Designing a minibinder for 6,7-dimethyl-8-ribityllumazine synthase

Target, bacterial 6,7-dimethyl-8-ribityllumazine synthase: MQRKKQIKSKIENKKVSSARVAIVVSAFNSDITESLLSGSKNVLNENNVSVKDKDIYRVPGSFELPLACLKIAESGNYDGIIALGSVIKGGTDHYYYVAGESARGIMDVMLKTSVPIGFGIITTDNLKDAKARSGIKNNKGREAADALLSMISIF

Starting binder, a 72-residue minibinder: DDDDDDDDDDEDKKKLLKLRDKFIEMAKNGEKLSEEDRQEFADLVAKVVVKHGSDFIQQFMIAAYILAAKNQ

A model of the two together, with the target as the first chain:
Amino acid sequence: MQRKKQIKSKIENKKVSSARVAIVVSAFNSDITESLLSGSKNVLNENNVSVKDKDIYRVPGSFELPLACLKIAESGNYDGIIALGSVIKGGTDHYYYVAGESARGIMDVMLKTSVPIGFGIITTDNLKDAKARSGIKNNKGREAADALLSMISIF
Amino acid sequence: DDDDDDDDDDEDKKKLLKLRDKFIEMAKNGEKLSEEDRQEFADLVAKVVVKHGSDFIQQFMIAAYILAAKNQ
């Protein structure tokens, strides 16, 4: 009769730590988005989720994030995706279009594929507000990774 | 006060909150998402992000995932 050895399935921790995660990061506003990437990596490391350089996909801007996420989701290689971008109003005529369509597209991919996507596209009026969301303490890339791992742990 | 009360009264934001709650209930009931509801939700997400920014959008992403993944 053994008892203590009956290893309880570590439902949430085991599922999370074994998750295969891709990160898609926009190159536009790269100082901001690289800080978001660092935040996401920190959360993944804290949860023992390994992400290698080949699992990090770079796209030119936030408008390209939905298609990249769709291709990655359809590959079957990943259990979840973190999408990272920064859209700053004062920097482009296209702010409204890029902000709205990147969010719509990420939602569509997730609903079509059932692959969870941690949403880390920040949309701000200016660079100061983008920096405030990509710092050491307040980091939307960290929040996106936390949300992804939460979604993975639900099922 | 601030702009928040006007934003809370925004028709698109109100609809998005109602759809979030509807999605959660649909997931409990095993219901599937219609194409019209999916498009309406995605359209509202875009509109809310354009007007209010993306700070609050994660809760809507999570609700949508719960519905899609629960095999409704």
């Amino acid at each position: 009769m053994q008892r203590k050895k009956q290893i309880k399935s570590k439902i949430e921790n085991k599922k999370v730590s074994s998750a295969r995660v891709a990160i898609v990061v926009s190159a536009f506003n790269s100082d901001i988005t690289e800080s978001l990437l660092s935040g996401s990596k920190n959360v993944l490391n804290e949860n023992n989720v390994s992400v290698k350089d080949k699992d990090i996909y770079r796209v030119p801007g936030s408008f390209e994030l939905p298609l990249a996420c769709l291709k990655i989701a359809e590959s079957g290689n990943y259990d979840g995706i973190i999408a990272l971008g920064s859209v700053i109003k004062g920097g482009t005529d296209h702010y409204y279009y890029v902000a709205g369509e990147s969010a719509r597209g990420i939602m569509d991919v997730m609903l079509k594929t059932s692959v969870p996507i941690g949403f880390g596209i920040i949309t701000t009026d200016n660079l100061k507000d983008a920096k405030a969301r990509s710092g050491i303490k307040n980091n939307k890339g960290r929040e996106a990774a936390d949300a992804l791992l939460s979604m993975i742990s639900i099922f | 006060d601030d702009d928040d009360d006007d934003d809370d009264d925004d028709e698109d934001k109100k609809k998005l909150l109602k759809l979030r709650d509807k999605f959660i209930e649909m997931a409990k009931n095993g219901e599937k998402l219609s194409e019209e509801d999916r498009q309406e939700f995605a359209d509202l997400v875009a509109k809310v992000v354009v007007k209010h920014g993306s700070d609050f959008i994660q809760q809507f992403m999570i609700a949508a995932y719960i519905l899609a993944a629960k095999n409704q």

All structures and binding effects here are computed rather than measured.

How does target engagement respond to Phe41 to Leu, Val50 to Ala and Gln58 to Met? It is probably much weaker, so the starting binder remains the parent. In the binder's third helix, Gln58 hydrogen-bonds to the backbone of the target's Phe119, a bond that Met gives up. The two smaller side chains in the second helix keep their partners, but packing on the target's Leu111 thins.

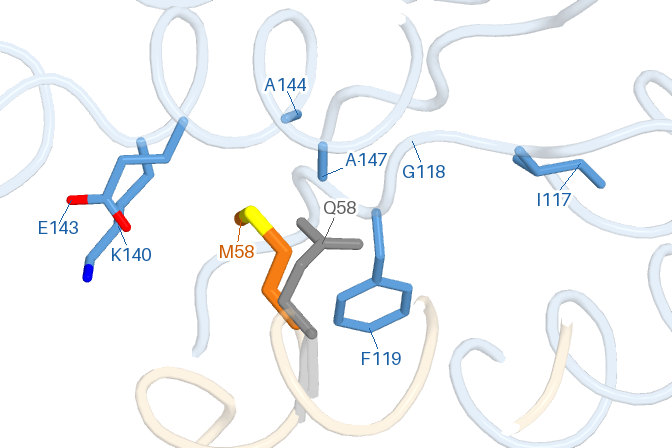
Gln58 to Met near the target's Phe119, Glu143 and Ala144, with the old side chain gray, the new one orange and target residues blue. Here and below, any dashes link polar atoms that lie close in one sampled model; the text goes by what most predictions agree on, which may be fewer bonds.

What's the binding outcome of Arg38 to Tyr, Ala42 to Gln and Val49 to Ala? A large predicted reduction. Tyr38 replaces a salt bridge to the target's Asp108 with a hydrogen bond, and Ala49 hardly reaches the target's Ala99 and Ala103, where Val rested. Gln42 adds packing, apparently too little to compensate.

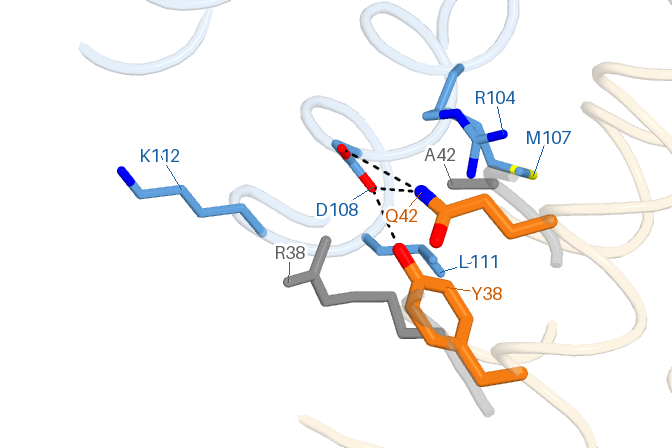
Arg38 to Tyr and Ala42 to Gln, beside the target's Arg104, Met107 and Asp108.

Is the variant with Gln58 to Asn, Met61 to Ala and Ile66 to Ser worth pursuing? Yes, it is predicted to bind better, and it becomes the parent. The shorter Asn58 keeps the backbone bond to the target's Phe119. Ala61 and Ser66 shed hydrophobic contacts, while the binder's Phe41 and Val45 gain packing on the target's Leu111 and Met107, respectively. Less bulk may let the helices settle better, though no single edit can be credited.

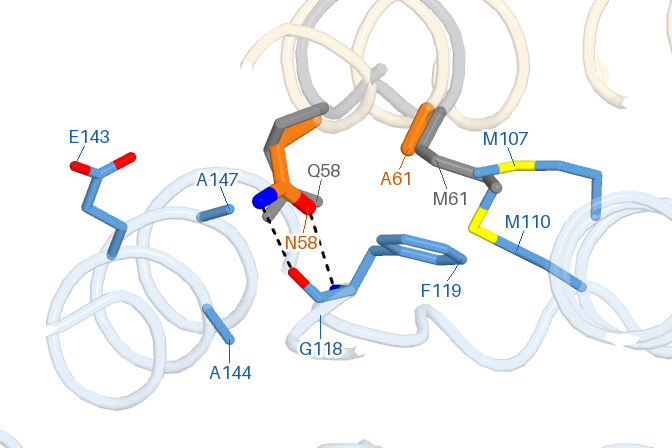
Gln58 to Asn and Met61 to Ala, near the target's Met107, Met110 and Phe119.

What do Gln39 to Glu, Ala42 to Leu and Tyr65 to Phe do to the interaction? Nothing notable is predicted, and the parent stays. Position 39 has no lasting contact either way, and Leu42 moves its packing from the target's Arg104 to Met107 and Asp108. Phe65 keeps Tyr's contacts, including the target's Pro116, Met151 and Phe155, suggesting that the ring matters more than the hydroxyl.

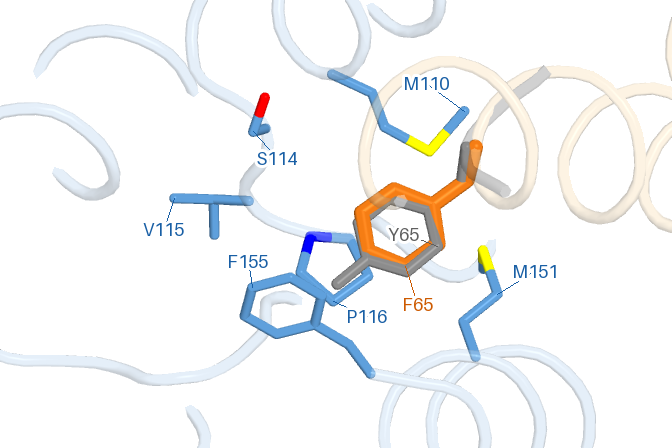
Tyr65 to Phe among the target's Met110, Pro116, Met151 and Phe155.

What follows for engagement from Arg38 to Tyr, Phe41 to Tyr and Ala64 to Gly? Probably weaker engagement. Tyr38 bonds to the backbone of the target's Met107 but gives up the Asp108 salt bridge. Tyr41 and Gly64 both lose the target's Leu111, leaving that hydrophobic side chain less covered. Glycine may also destabilize the third helix.

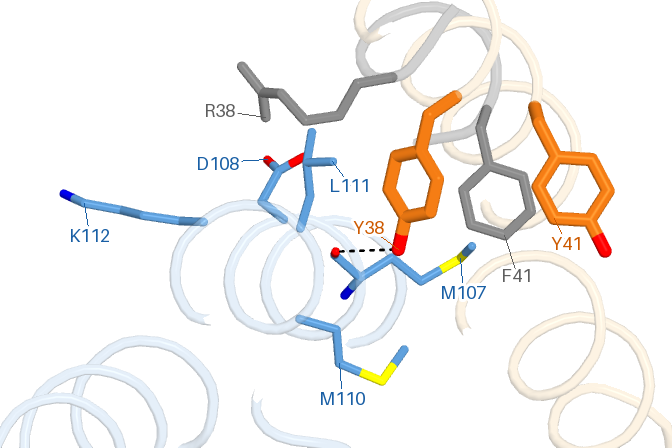
Arg38 to Tyr and Phe41 to Tyr, beside the target's Met107, Asp108 and Leu111.

What's the outcome for binding of Leu33 to Phe, Val45 to Asn and Ile57 to Met? A steep predicted drop. Phe33, in a loop, still meets the target's Leu111, and Met57 extends from the target's Phe119 to Ala103 and Met107. Polar Asn45, however, only grazes those last two residues, where Val packed. That mismatch with a nonpolar surface is a plausible cause.

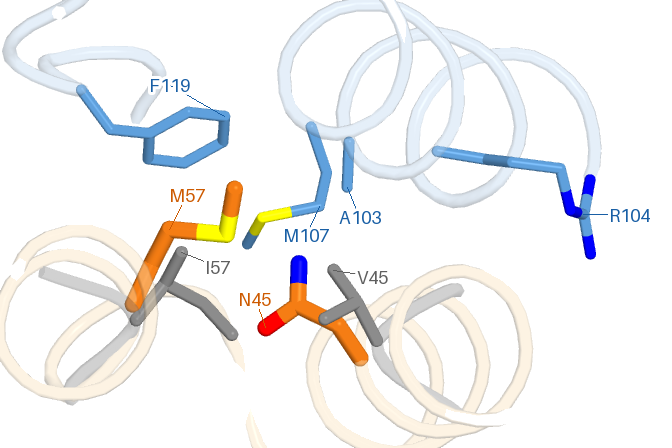
Ile57 to Met and Val45 to Asn, near the target's Ala103, Met107 and Phe119.

Is it worth pursuing Ile57 to Arg, Ala69 to Val and Gln72 to Met? No, predicted binding is far worse, and the variant cannot be placed reliably on the target. In the parent, Ile57 lies on the target's Phe119, Ala69 on its Phe155, and Gln72 hydrogen-bonds to its Ser114. Burying a charge beside Phe119 could be costly, but there are no dependable new contacts to confirm this.

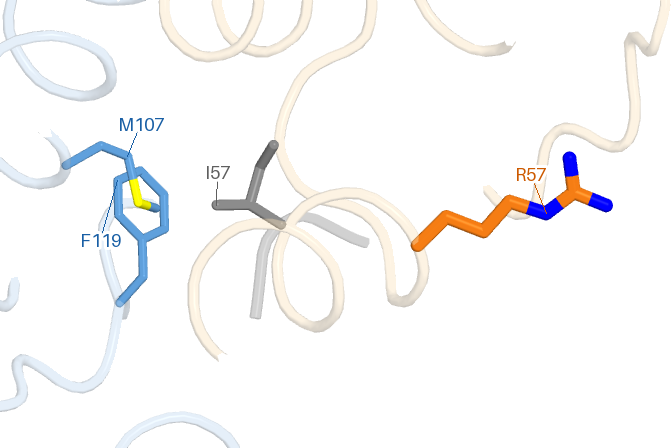
Ile57 to Arg by the target's Met107 and Phe119, with the variant laid onto the parent's pose.

How do Ala64 to Met, Tyr65 to Gln and Ala69 to Ser affect the interaction? They are predicted to loosen it greatly. The binder shifts, and all three positions lose steady contact with the target's patch around Leu111, Pro116 and Phe155. Gln lacks Tyr's broad ring, which probably helps anchor this end of the third helix.

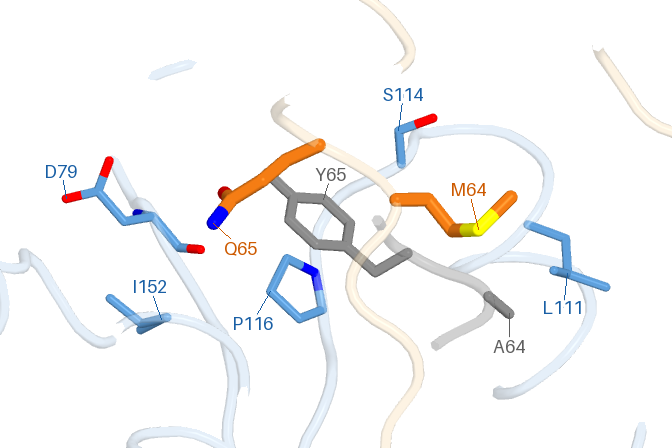
Tyr65 to Gln and Ala64 to Met near the target's Leu111, Ser114 and Pro116, with the old binder laid onto the new pose.

What would you predict for engagement after Val49 to Leu, Ser66 to Leu and Ala69 to Leu? Probably much weaker engagement. Leu49 leaves the target's Ala103 and reaches its Phe119 and Thr123, while the other two leucines lie on its Phe155. The binder's Arg38, Phe41 and Val45 all lose packing, so the added bulk may lever the second helix out of place.

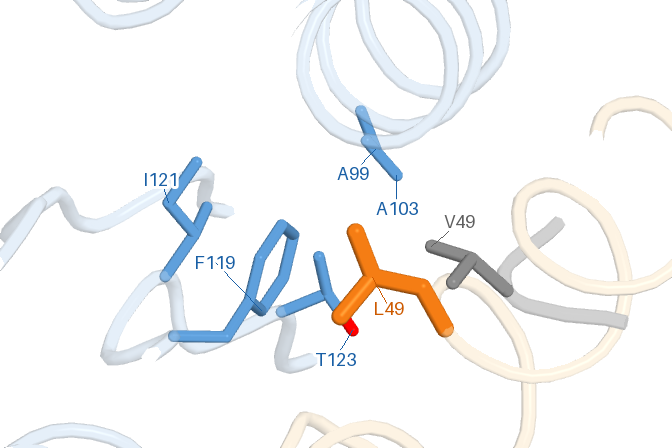
Val49 to Leu among the target's Ala99, Ala103, Phe119 and Thr123.

What's the binding outcome of Arg38 to Glu, Asn58 to Asp and Tyr65 to Arg? A large predicted reduction, with the binder repositioned. Glu38 cannot pair with the target's acidic Asp108. Asp58 trades the bond to the target's Phe119 for a salt bridge to Lys140, close to the like-charged Glu143. Arg65 abandons the hydrophobic patch for the target's Asp146. The new charge pairs seem poor substitutes for the original fit.

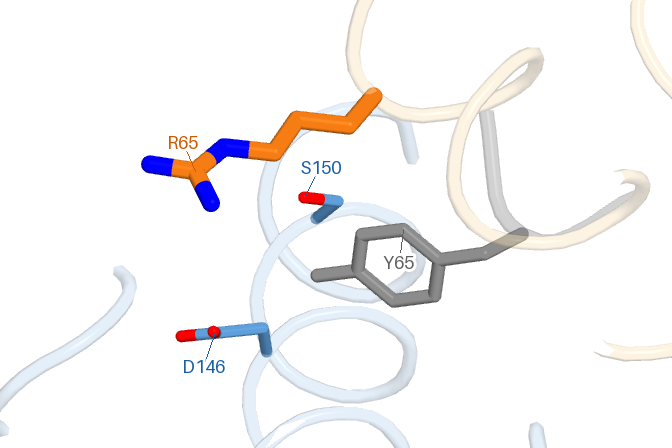
Tyr65 to Arg near the target's Asp146 and Ser150, with the old binder laid onto the new pose.

Does the variant with Arg20 to Ala, Ser54 to Asp and Tyr65 to Phe merit pursuit? No, it is expected to bind far worse. Position 20 sits in the first helix, off the interface, and Phe65 again keeps the ring's contacts. Asp54 gains salt bridges to the target's Arg133 and Lys140 but loses Ser's hydrogen bonds to Ile121 and Thr123. That loss may matter, as may an effect of Ala20 on the binder's fold.

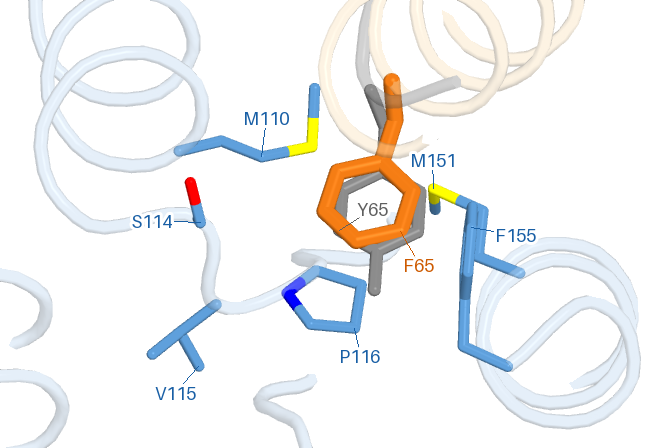
Tyr65 to Phe beside the target's Ser114, Pro116, Met151 and Phe155.

What do Ala42 to Leu, Ser54 to Asp and Ile57 to Met do to the interaction? They are predicted to tighten it, making this the new parent. Here Asp54 pairs with the target's Arg133 and Lys140 while also keeping hydrogen bonds to Thr123. Leu42 and Met57 both add packing on the target's Met107. Each edit has appeared before in a variant that brought no gain, so the benefit seems to depend on the combination.

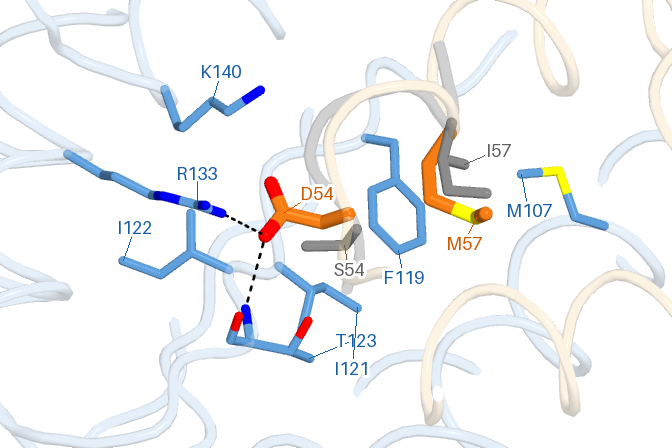
Ser54 to Asp and Ile57 to Met, near the target's Met107, Phe119, Thr123, Arg133 and Lys140.

How does engagement change with Val49 to Glu, Ala64 to Ser and Tyr65 to Ile? It is probably much weaker. Glu49 hydrogen-bonds to the target's Thr123 but brings a charge among the nonpolar Ala99, Ala103 and Phe119. The binder moves, Asp54 loses its bonds to that same Thr123, and Ser64 loses steady contact. Ile65 reaches only the target's Leu111, suggesting that hydrophobicity alone cannot replace the ring.

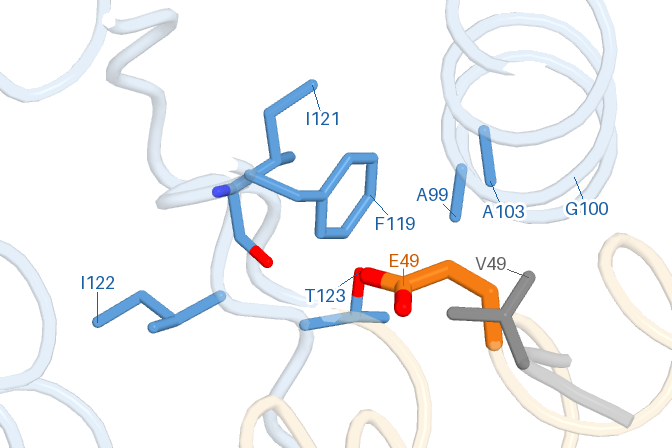
Val49 to Glu among the target's Ala99, Ala103, Phe119 and Thr123.

What's the result for binding of Phe41 to Ile, Asp54 to Gly and Ser66 to Phe? A sharp predicted decline. Gly54 forfeits both salt bridges and the bonds to the target's Thr123, probably unfastening the start of the third helix. Ile41 no longer reaches the target's Leu111, and Phe66 finds no partner beyond the target's Phe155, which Ser already touched.

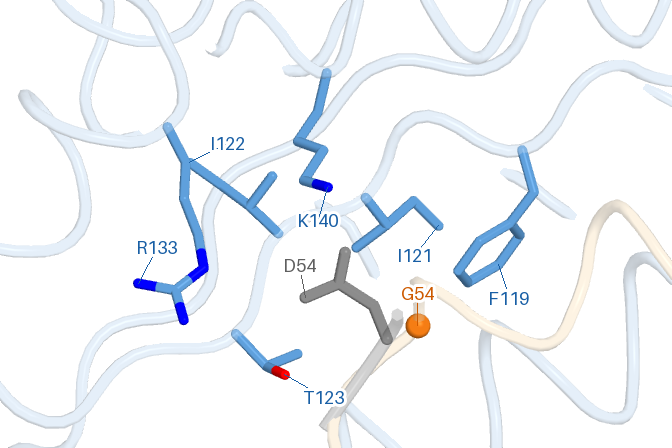
Asp54 to Gly near the target's Thr123, Arg133 and Lys140.

Is the variant with Leu42 to Met, Val50 to Ile and Ala69 to Gln worth pursuing? No, it is predicted to bind worse. Met42 loses Leu's contact with the target's Met107, and Ile50 stays on the target's Tyr96 while exchanging Ala99 for Gly100. Position 69 remains marginal. These modest changes do not clearly explain the decline.

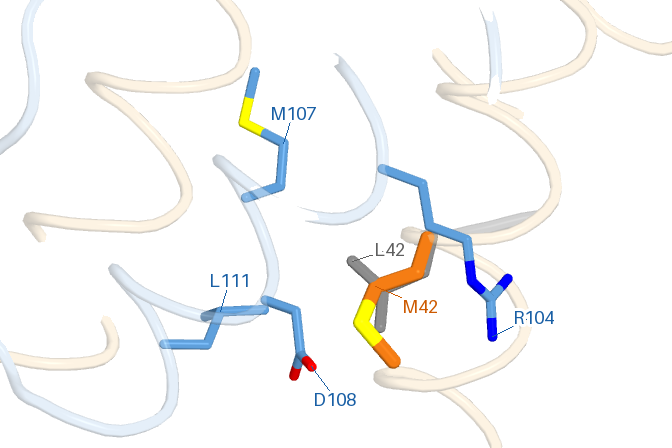
Leu42 to Met beside the target's Arg104, Met107 and Asp108.

What happens to the interaction with Val45 to Ala, Ile62 to Lys and Ala68 to Met? It is expected to loosen considerably. Ala45 is too short to pack well on the target's Ala103 and Met107, and Lys62 puts a charged side chain against its nonpolar Ala147 and Met151. Met68 loses Ala's backbone bond to the target's Ser114, perhaps because it holds the helix farther away.

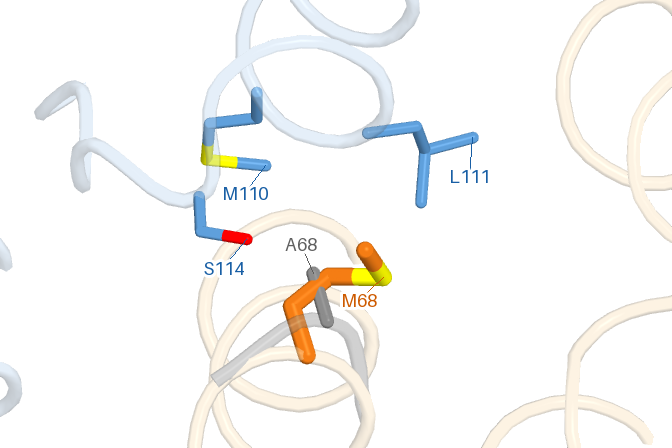
Ala68 to Met near the target's Met110, Leu111 and Ser114.

What consequence for engagement do Ala46 to Ser, Asp54 to Ala and Ala61 to Leu have? Probably much weaker engagement. Ser46 keeps Ala's contacts. Ala54 retains a backbone bond to the target's Thr123 but cannot form salt bridges. Leu61 reaches further, to the target's Ile106, Phe119 and Met151, yet the binder's Leu33 and Val45 lose packing. As with the original Met61, bulk here may compromise the fit nearby.

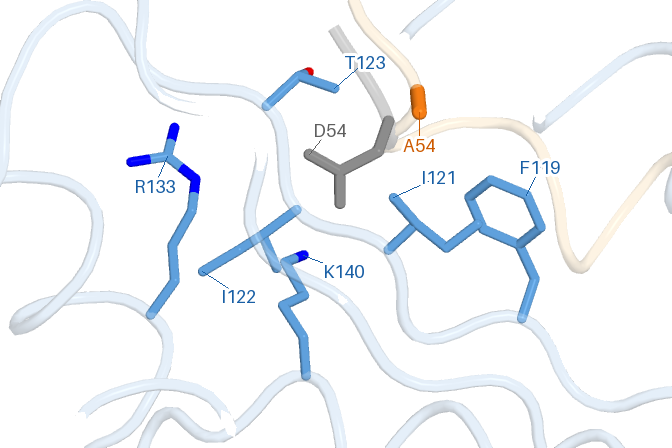
Asp54 to Ala near the target's Phe119, Thr123, Arg133 and Lys140.

What's the binding outcome of Asp55 to Ala, Ala64 to Pro and Ser66 to Thr? A large predicted reduction. Ala55 removes salt bridges to the target's Arg133 and Lys140. Pro64 and Thr66 keep their contacts with the target's Leu111 and Phe155, but proline lacks the backbone hydrogen a helix needs and may strain it.

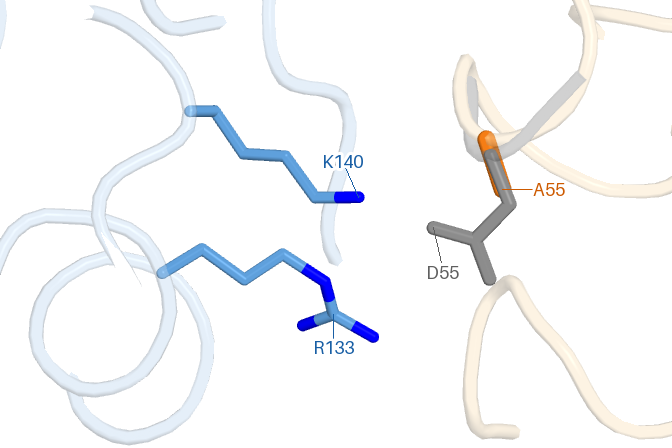
Asp55 to Ala beside the target's Arg133 and Lys140.

The best design carries Ala42 to Leu, Ser54 to Asp, Ile57 to Met, Gln58 to Asn, Met61 to Ala and Ile66 to Ser. It is predicted to bind far better than the starting binder, with a confidently modelled interface.

Final binder: DDDDDDDDDDEDKKKLLKLRDKFIEMAKNGEKLSEEDRQEFLDLVAKVVVKHGDDFMNQFAIAAYSLAAKNQ

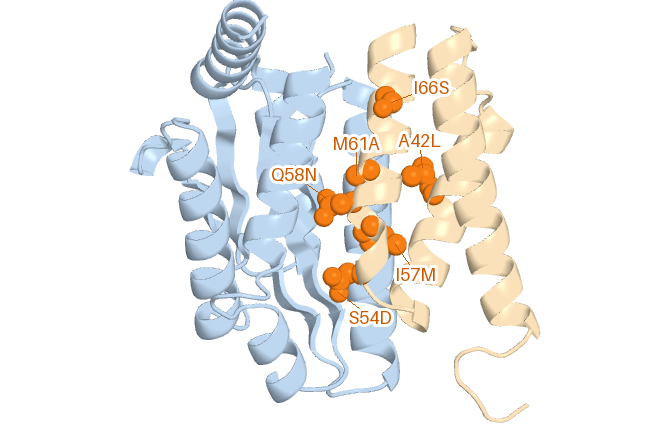
The final complex, with the target pale blue, the binder pale orange and side chains that differ from the start as orange spheres.

Because the edits came in groups, the preferences at each position are inferences. The predictions favor two binder helices covering the target's nonpolar surface around Ala103, Met107, Leu111 and Phe119, using Phe41, Leu42 and Met57, medium-sized Val45 and Val49, and small alanines at 61, 64 and 68. Binder position 65 appears to need an aromatic ring against the target's Pro116, Met151 and Phe155.

Polar contacts secure the edges. The predictions favor Arg38 opposite the target's Asp108, Asn58 bonding to the backbone of its Phe119, and Asp54 and Asp55 facing its Arg133 and Lys140, with Asp54 still bonded to its Thr123. They disfavor polar or charged side chains on the nonpolar face, extra bulk where the helices lie close to the target, Gly or Pro within the third helix, and new salt bridges gained at the expense of hydrogen bonds to the target's backbone.